Target, vacuolar protein sorting-associated protein Vps23 from Saccharomyces cerevisiae: MAHHHHHHMSANGKISVPEAVVNWLFKVIQPIYNDGRTTFHDSLALLDNFHSLRPRTRVFTHSDGTPQLLLSIYGTISTGEDGSSPHSIPVIMWVPSMYPVKPPFISINLENFDMNTISSSLPIQEYIDSNGWIALPILHCWDPAAMNLIMVVQELMSLLHEPPQDQAP

Starting binder: MINLTKEEVNELREKMIRAYARMQGEYAEEIIAALERINPDNEEAKKLLVQIAISAYAQIEQGFAGLDADDLKIIQ

Computed backbone of the complex, before any changes:
């Protein structure tokens, strides 16, 4: 189980994202997103729960060459649950302009990262394509009414744990 | 709905290129490259231009002058 207790709680304990970032996030979302309210709330909730993640706007280039400015949430997702061999991967999550109607896309951030450091026994290996995109099951069966960005990261984290292999009686 | 003339599009594009040139870095270079490709006769390109302008304004308003793609890590 991942722990997220490495920061000191402020008087407001529930909101760890600096006000300047919150204000910036609100402003950049408005002109990009069809559902700015949902995108803002879900993005802020994600950042507040996963302090290793940071937001930015970046130009996403679609396969047909069309550029689009999108919110990108990036950083390192890691586990340190049992201390035996904590696993971490750098990721880039892209929030599409039709979020939550369309799910996010997420990839390994291959900049300065060697894919061979990911243990071959981790379940996540099954879902990473040759370009580093992570085809998480939640993204394949996306339900806009019930799913959000936190759930995507939570599923990703579950795939970074060694599965229980010992079924001895 | 974008109701900018070709001249207004070009003026805004040039203003945005100068703003992002002050930021420097990979993010700024990426934005500048996108801005240089803006065709004033293309509505989707005009949308991109306006979105970039609003993003730059938000950075300046919040005191992130010179911010590139990695500067958000510093904000905590």
């Amino acid at each position: 189980m991942a722990h997220h207790h490495h920061h000191h709680m402020s008087a407001n304990g529930k909101i760890s994202v600096p006000e300047a970032v919150v204000n910036w996030l609100f402003k950049v979302i408005q002109p990009i997103y069809n559902d700015g309210r949902t995108t803002f709330h879900d993005s802020l909730a994600l950042l507040d729960n996963f302090h290793s993640l940071r937001p930015r706007t970046r130009v996403f280039t679609h396969s047909d060459g069309t550029p689009q400015l999108l919110l990108s949430i990036y950083g390192t997702i890691s586990t340190g649950e049992d201390g035996s061999s904590p696993h971490s991967i750098p990721v880039i999550m892209w929030v599409p302009s039709m979020y939550p109607v369309k799910p996010p896309f997420i990839s390994i951030n291959l900049e300065n990262f060697d894919m061979n450091t990911i243990s071959s026994s981790l379940p996540i290996q099954e879902y990473i394509d040759s370009n580093g995109w992570i085809a998480l099951p939640i993204l394949h069966c996306w339900d806009p009414a019930a799913m959000n960005l936190i759930m995507v990261v939570q599923e990703l984290m579950s795939l970074l744990h060694e599965p229980p292999q010992d079924q001895a009686p | 709905m974008i109701n900018l003339t070709k001249e207004e599009v070009n003026e805004l594009r040039e203003k945005m290129i100068r703003a992002y040139a002050r930021m420097q870095g990979e993010y700024a270079e990426e934005i500048i490259a996108a801005l240089e490709r803006i065709n004033p006769d293309n509505e989707e390109a005009k949308k991109l231009l306006v979105q970039i302008a609003i993003s730059a304004y938000a950075q300046i308003e919040q005191g992130f002058a010179g911010l590139d793609a990695d500067d958000l890590k510093i904000i905590q």

All structures and outcomes here are model-based predictions, untested by experiment.

## Design 1

Ala58Lys alters binder helix 3. The starting binder has no reliable placement on the target, so Ala58 has no assignable partners. Our calculations indicate that the substitution disfavors complex formation. The placement stays uncertain, and the starting binder remains the parent sequence.

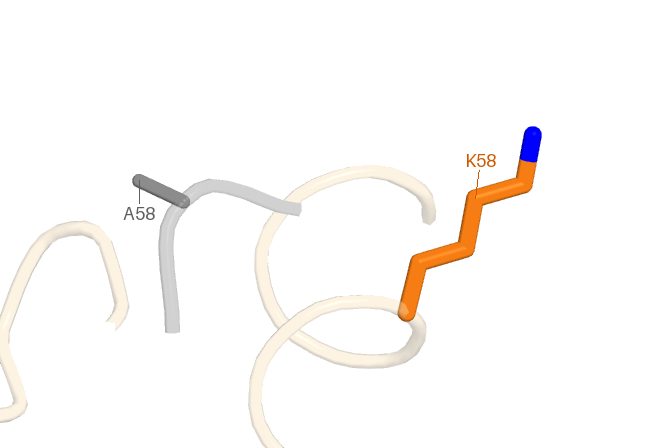
Ala58Lys, with the old binder overlaid on the new pose (old side chain gray, new orange); target residues, blue in these close-ups, are too distant to draw. Dashes in these pictures mark polar contacts in a single prediction; the text counts only contacts that most of the models share.

## Design 2

Glu30Val/Ala58Thr changes helices 2 and 3, at residues with no established contacts. This binder is predicted to underperform the parent sequence. It also lacks a dependable pose, and neither substitution can be singled out.

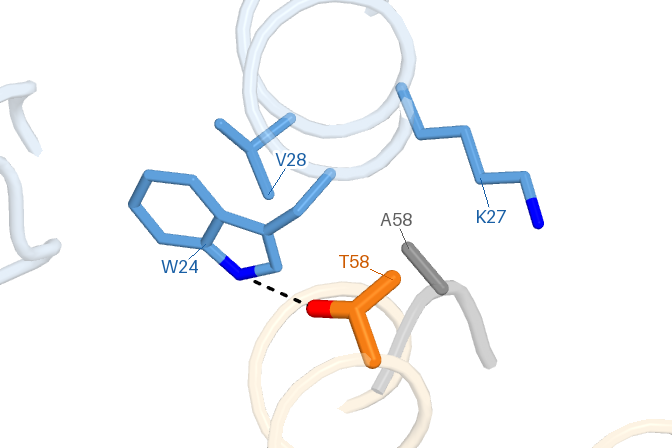
Ala58Thr with target Trp24, Lys27 and Val28.

## Design 3

Ile54Asp puts a charge in place of a helix 3 hydrophobic residue whose partners are unknown. In the model, it seems to hurt binding. No trustworthy interface emerges to explain why.

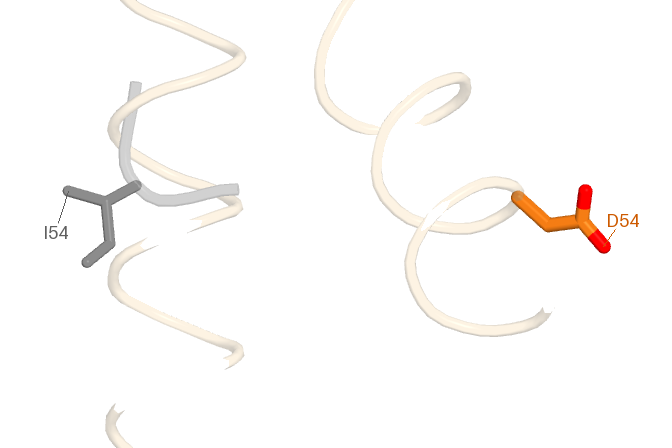
Ile54Asp, old binder overlaid on the new pose, with no target residue near enough to draw.

## Design 4

Tyr27Phe removes a hydroxyl from helix 2, again with no known contacts. It leaves the predicted hold on the target looser, and the pose unresolved.

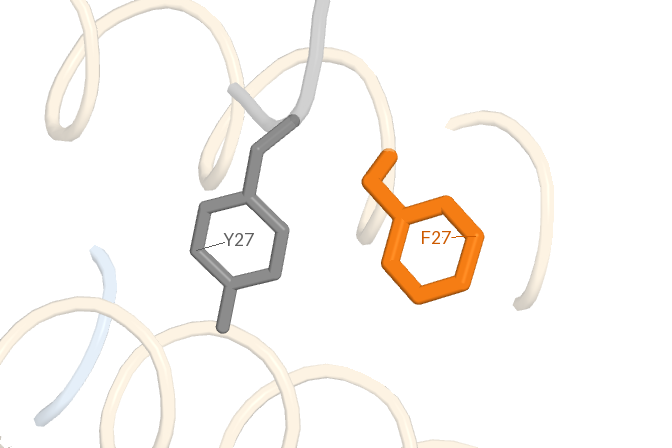
Tyr27Phe, old binder overlaid on the new pose, with no target residue in range.

## Design 5

Leu48Ala/Ile75Ser trims hydrophobic residues in helix 3 and the C-terminal loop, neither with assignable partners. Calculations indicate that the pair disfavors complex formation. No reliable contacts suggest a cause, and the parent sequence is still the starting binder.

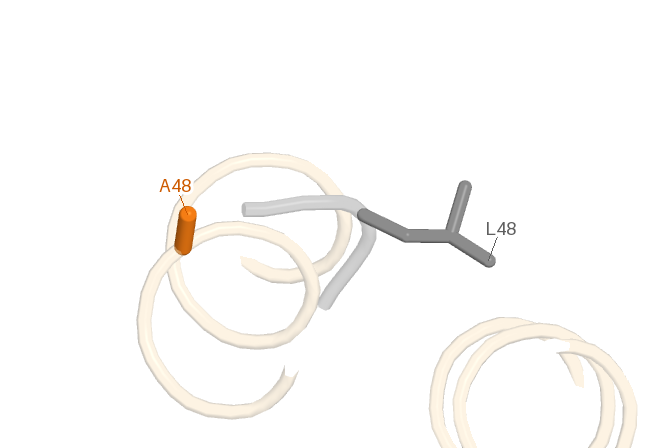
Leu48Ala, old binder overlaid on the new pose, with no target residue close enough to show.

## Design 6

Gln51Ala shortens a polar helix 3 residue whose surroundings are undefined. This binder outperforms the parent sequence in predicted binding. A credible pose appears, with Ala51 against target Leu69. A small nonpolar side chain probably lets the helix settle onto this hydrophobic surface. The design becomes the parent sequence.

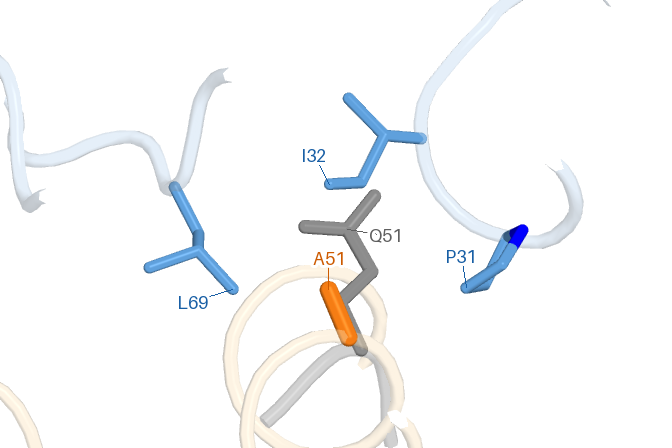
Gln51Ala with target Pro31, Ile32 and Leu69.

## Design 7

Glu30Lys reverses the charge of a residue that lies against target Val59 and hydrogen-bonds to its backbone. The substitution seems to hurt modelled binding, and the pose becomes uncertain. Lysine cannot accept that hydrogen bond and may be repelled by target Arg58. It is dropped.

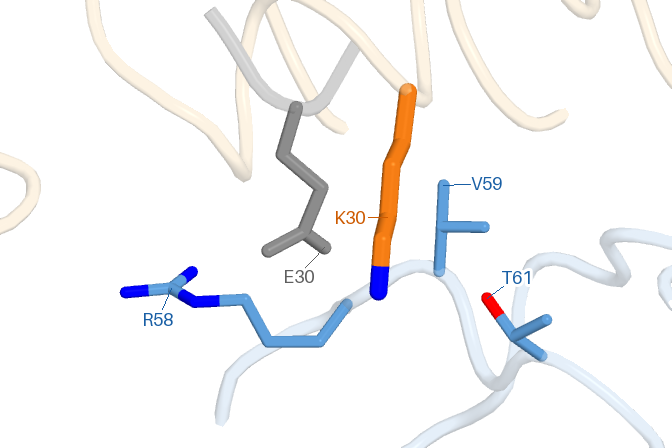
Glu30Lys with target Arg58, Val59 and Thr61.

## Design 8

Glu61Gln neutralizes a helix 3 residue that forms a salt bridge with target Lys27. The computed hold is looser. The binder loses its defined placement, suggesting that the charge pair helps anchor this parent sequence. Glu61 stays.

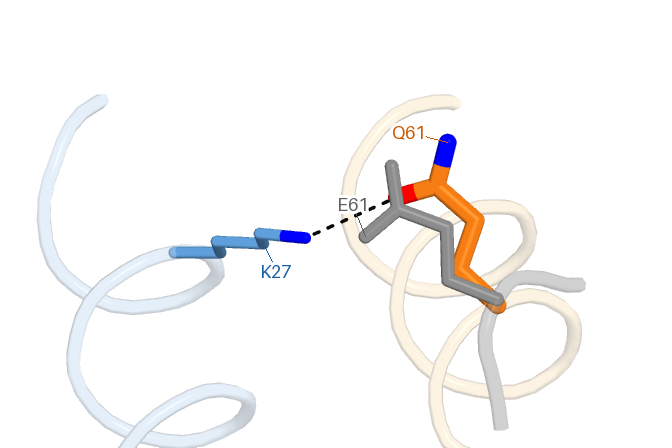
Glu61Gln with target Lys27.

## Design 9

Ser55Glu lengthens a helix 3 residue that hydrogen-bonds to target Thr57. Our calculations indicate that it strongly favors complex formation. Glu55 hydrogen-bonds to target Trp24 and rests against Trp24, Val28 and Thr57. Binder Gln62 also gains contact with target Ala20 and Asn23, hydrogen-bonding to the latter.

Glutamate's length likely lets its methylenes cover nonpolar surface while its carboxylate reaches the indole NH. The parent sequence now carries Gln51Ala/Ser55Glu.

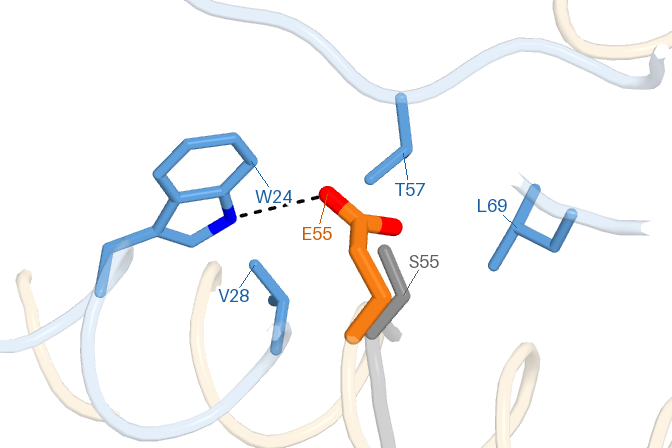
Ser55Glu with target Trp24, Val28, Thr57 and Leu69.

## Design 10

Tyr27Asp replaces a ring that hydrogen-bonds to target Thr57 and leans on Arg58. This binder is predicted to fall far short of the parent sequence. Binder Asp27 and Phe64 instead touch Met1 and His5 in the target's tagged N-terminus. Binder Glu55 loses its packing against Trp24, and Gln62 its hydrogen bond to Asn23. Aspartate is probably too short to stand in for tyrosine, which is retained.

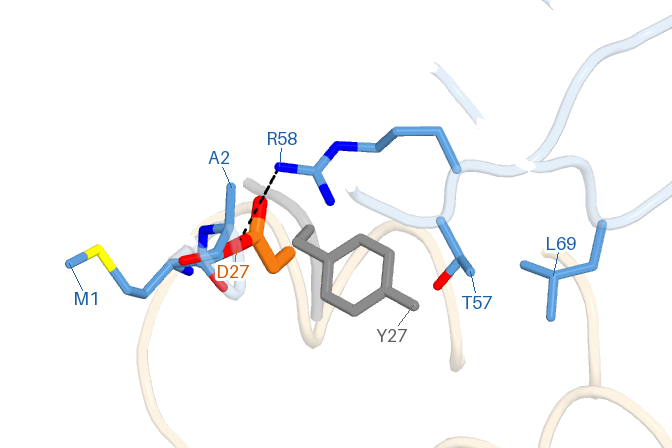
Tyr27Asp with target Met1, Ala2, Thr57, Arg58 and Leu69.

## Design 11

Glu26Arg reverses a helix 2 charge lying near the likewise negative target Glu111. It seems to hurt predicted binding badly. Arg26 finds no lasting partner, and binder Gln62 loses its hydrogen bond to Asn23. The contacts do not explain so large a loss after removing an apparent repulsion. Glu26 stays.

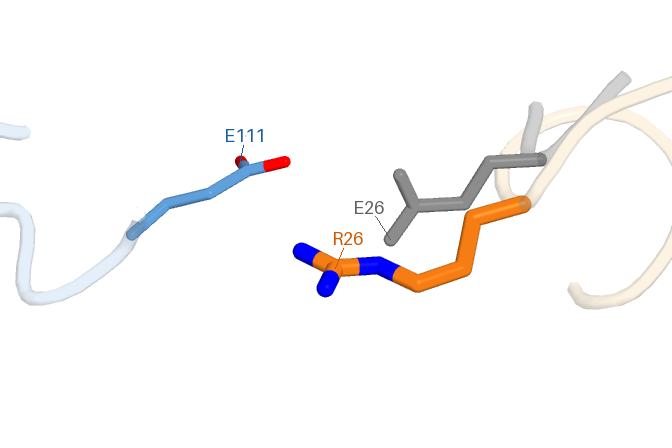
Glu26Arg with target Glu111.

## Design 12

Glu55Tyr exchanges the residue that touches target Trp24, Val28 and Thr57 and hydrogen-bonds to Trp24. It leaves the modelled hold much looser, with no dependable pose. The rigid ring may be too bulky for a site that suits a flexible carboxylate, so Glu55 is kept.

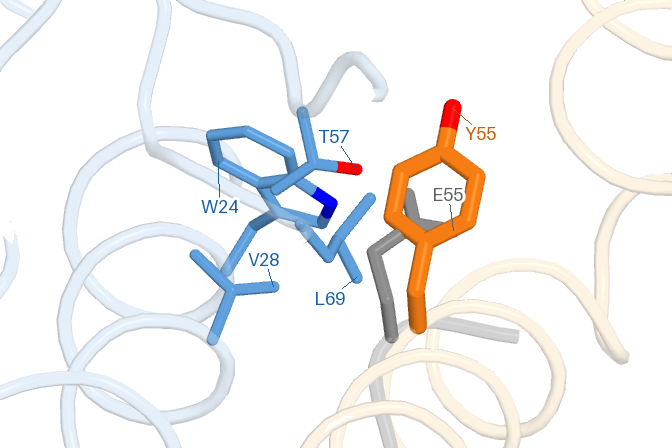
Glu55Tyr with target Trp24, Val28, Thr57 and Leu69.

## Design 13

Glu30Ala/Arg37Gly shortens two helix 2 residues. Glu30 contacts and hydrogen-bonds to target Val59, while Arg37 only grazes target Thr61, Gly65 and Pro67. Calculations indicate that the pair disfavors complex formation.

Ala30 still touches Val59 without the hydrogen bond, and Gly37 has no persistent partner. Binder Ile31 gains Val59, Ala34 shifts from Val59 to Pro67, and Ala51 gains Pro31. The Glu55 packing against Trp24 and the Gln62 bond to Asn23 disappear. Losing the backbone bond may let the binder slide, though the substitutions are not separated here. The pair is dropped.

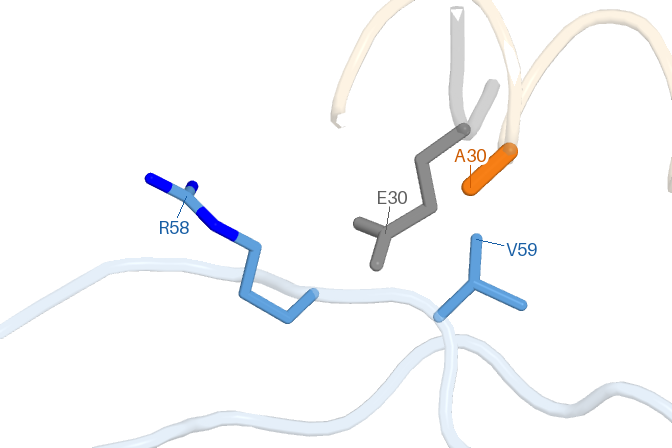
Glu30Ala with target Arg58 and Val59.

## Design 14

Leu48Glu charges a residue nestled against target Pro67, Gln68 and Leu69. This binder greatly underperforms the parent sequence in predicted binding and cannot be placed reliably. Burying a carboxylate against this largely nonpolar patch is probably costly. Leu48 stays.

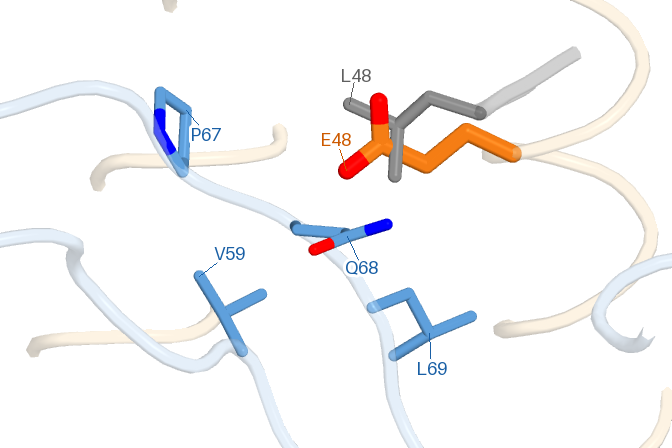
Leu48Glu with target Val59, Pro67, Gln68 and Leu69.

## Design 15

Glu30Lys/Glu36Asn changes the partner of target Val59 and a helix 2 residue with no consistent target contact. The pair seems to hurt computed binding severely, and the pose is lost. Glu30Lys alone was unfavorable in design 7, making it the likelier cause, though Glu36Asn may contribute. Neither is kept.

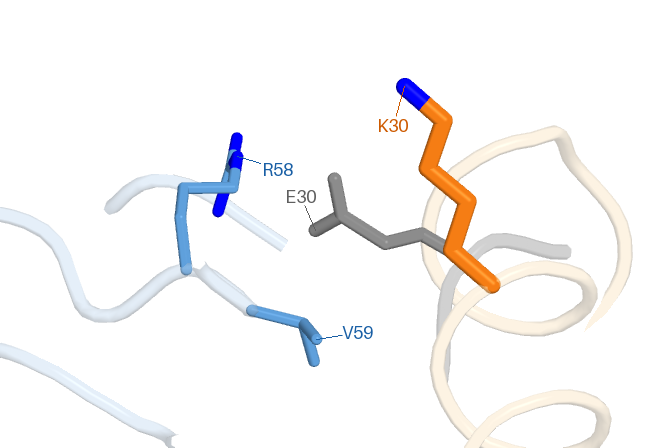
Glu30Lys with target Arg58 and Val59.

## Design 16

Gln62Asp alters a helix 3 residue that touches target Ala20, Asn23 and Trp24 and hydrogen-bonds to Asn23. The predicted hold is much looser. Asp62 trades those contacts for a salt bridge with target Lys27, which apparently cannot compensate. This site may prefer a neutral side chain, and the parent sequence is unchanged.

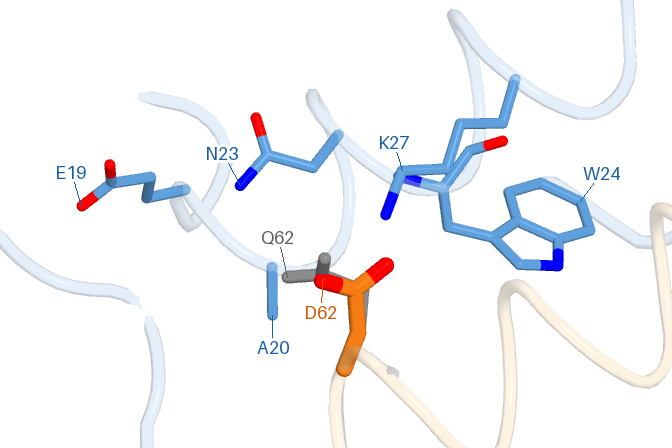
Gln62Asp with target Glu19, Ala20, Asn23, Trp24 and Lys27.

## Design 17

Arg37Gly/Gln62Asn removes the arginine that brushes target Thr61, Gly65 and Pro67, and shortens the glutamine beside Ala20, Asn23 and Trp24. Our calculations indicate that the pair favors complex formation, and it is carried forward.

Gly37 makes no stable contact, Asn62 keeps only Ala20, and binder Glu30 gains contact with target Arg58. Neither substitution is tested alone, so the credit cannot be divided. Asparagine is about the size of aspartate, hinting that charge rather than length was the problem in design 16.

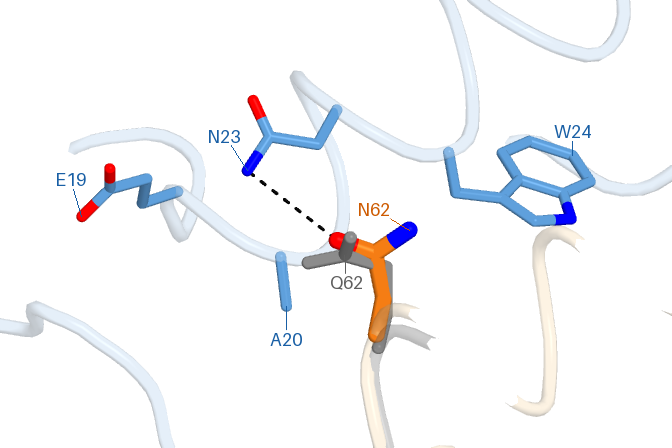
Gln62Asn with target Glu19, Ala20, Asn23 and Trp24.

## What the predictions favor

The best design carries Arg37Gly/Gln51Ala/Ser55Glu/Gln62Asn. It has a confidently modelled interface and far better predicted binding than the start.

Final binder: MINLTKEEVNELREKMIRAYARMQGEYAEEIIAALEGINPDNEEAKKLLVAIAIEAYAQIENGFAGLDADDLKIIQ

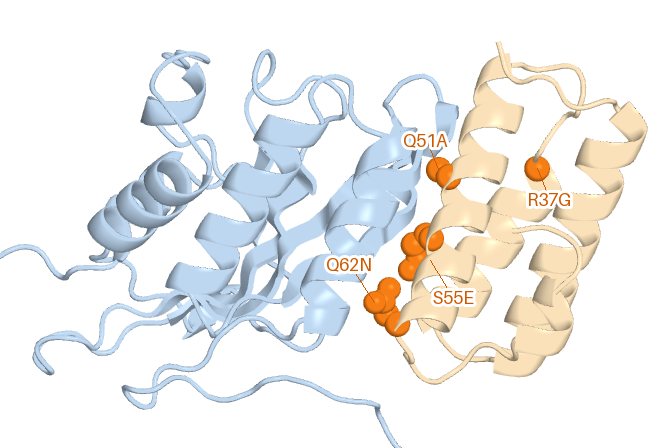
The final complex, target pale blue and binder pale orange, with side chains that differ from the start as orange spheres.

Along binder helix 3, the predictions favor hydrophobic Leu48 against target Pro67, Gln68 and Leu69, and small Ala51 against Ile32 and Leu69. Binder Ile52, Ile54 and Ala58 extend this nonpolar face over target Leu69, Pro31 and Trp24, respectively. Position 55 suits glutamate, which both covers and hydrogen-bonds to Trp24. A neutral amide fits at 62 beside target Ala20, and binder Phe64 covers Ala20, Val21 and Trp24.

On helix 2, the models favor Tyr27 hydrogen-bonding to target Thr57, and Glu30 pairing with target Arg58 and the Val59 backbone. Binder Ala34 also rests on Val59.

The predictions argue against carboxylates at binder positions 27, 48, 54 and 62, positive charges at 26, 30 and 58, and tyrosine at 55. They also favor keeping Glu61, although its salt bridge is not among the final contacts. The evidence at 54 and 58 is less secure, since it comes from designs without a reliable pose.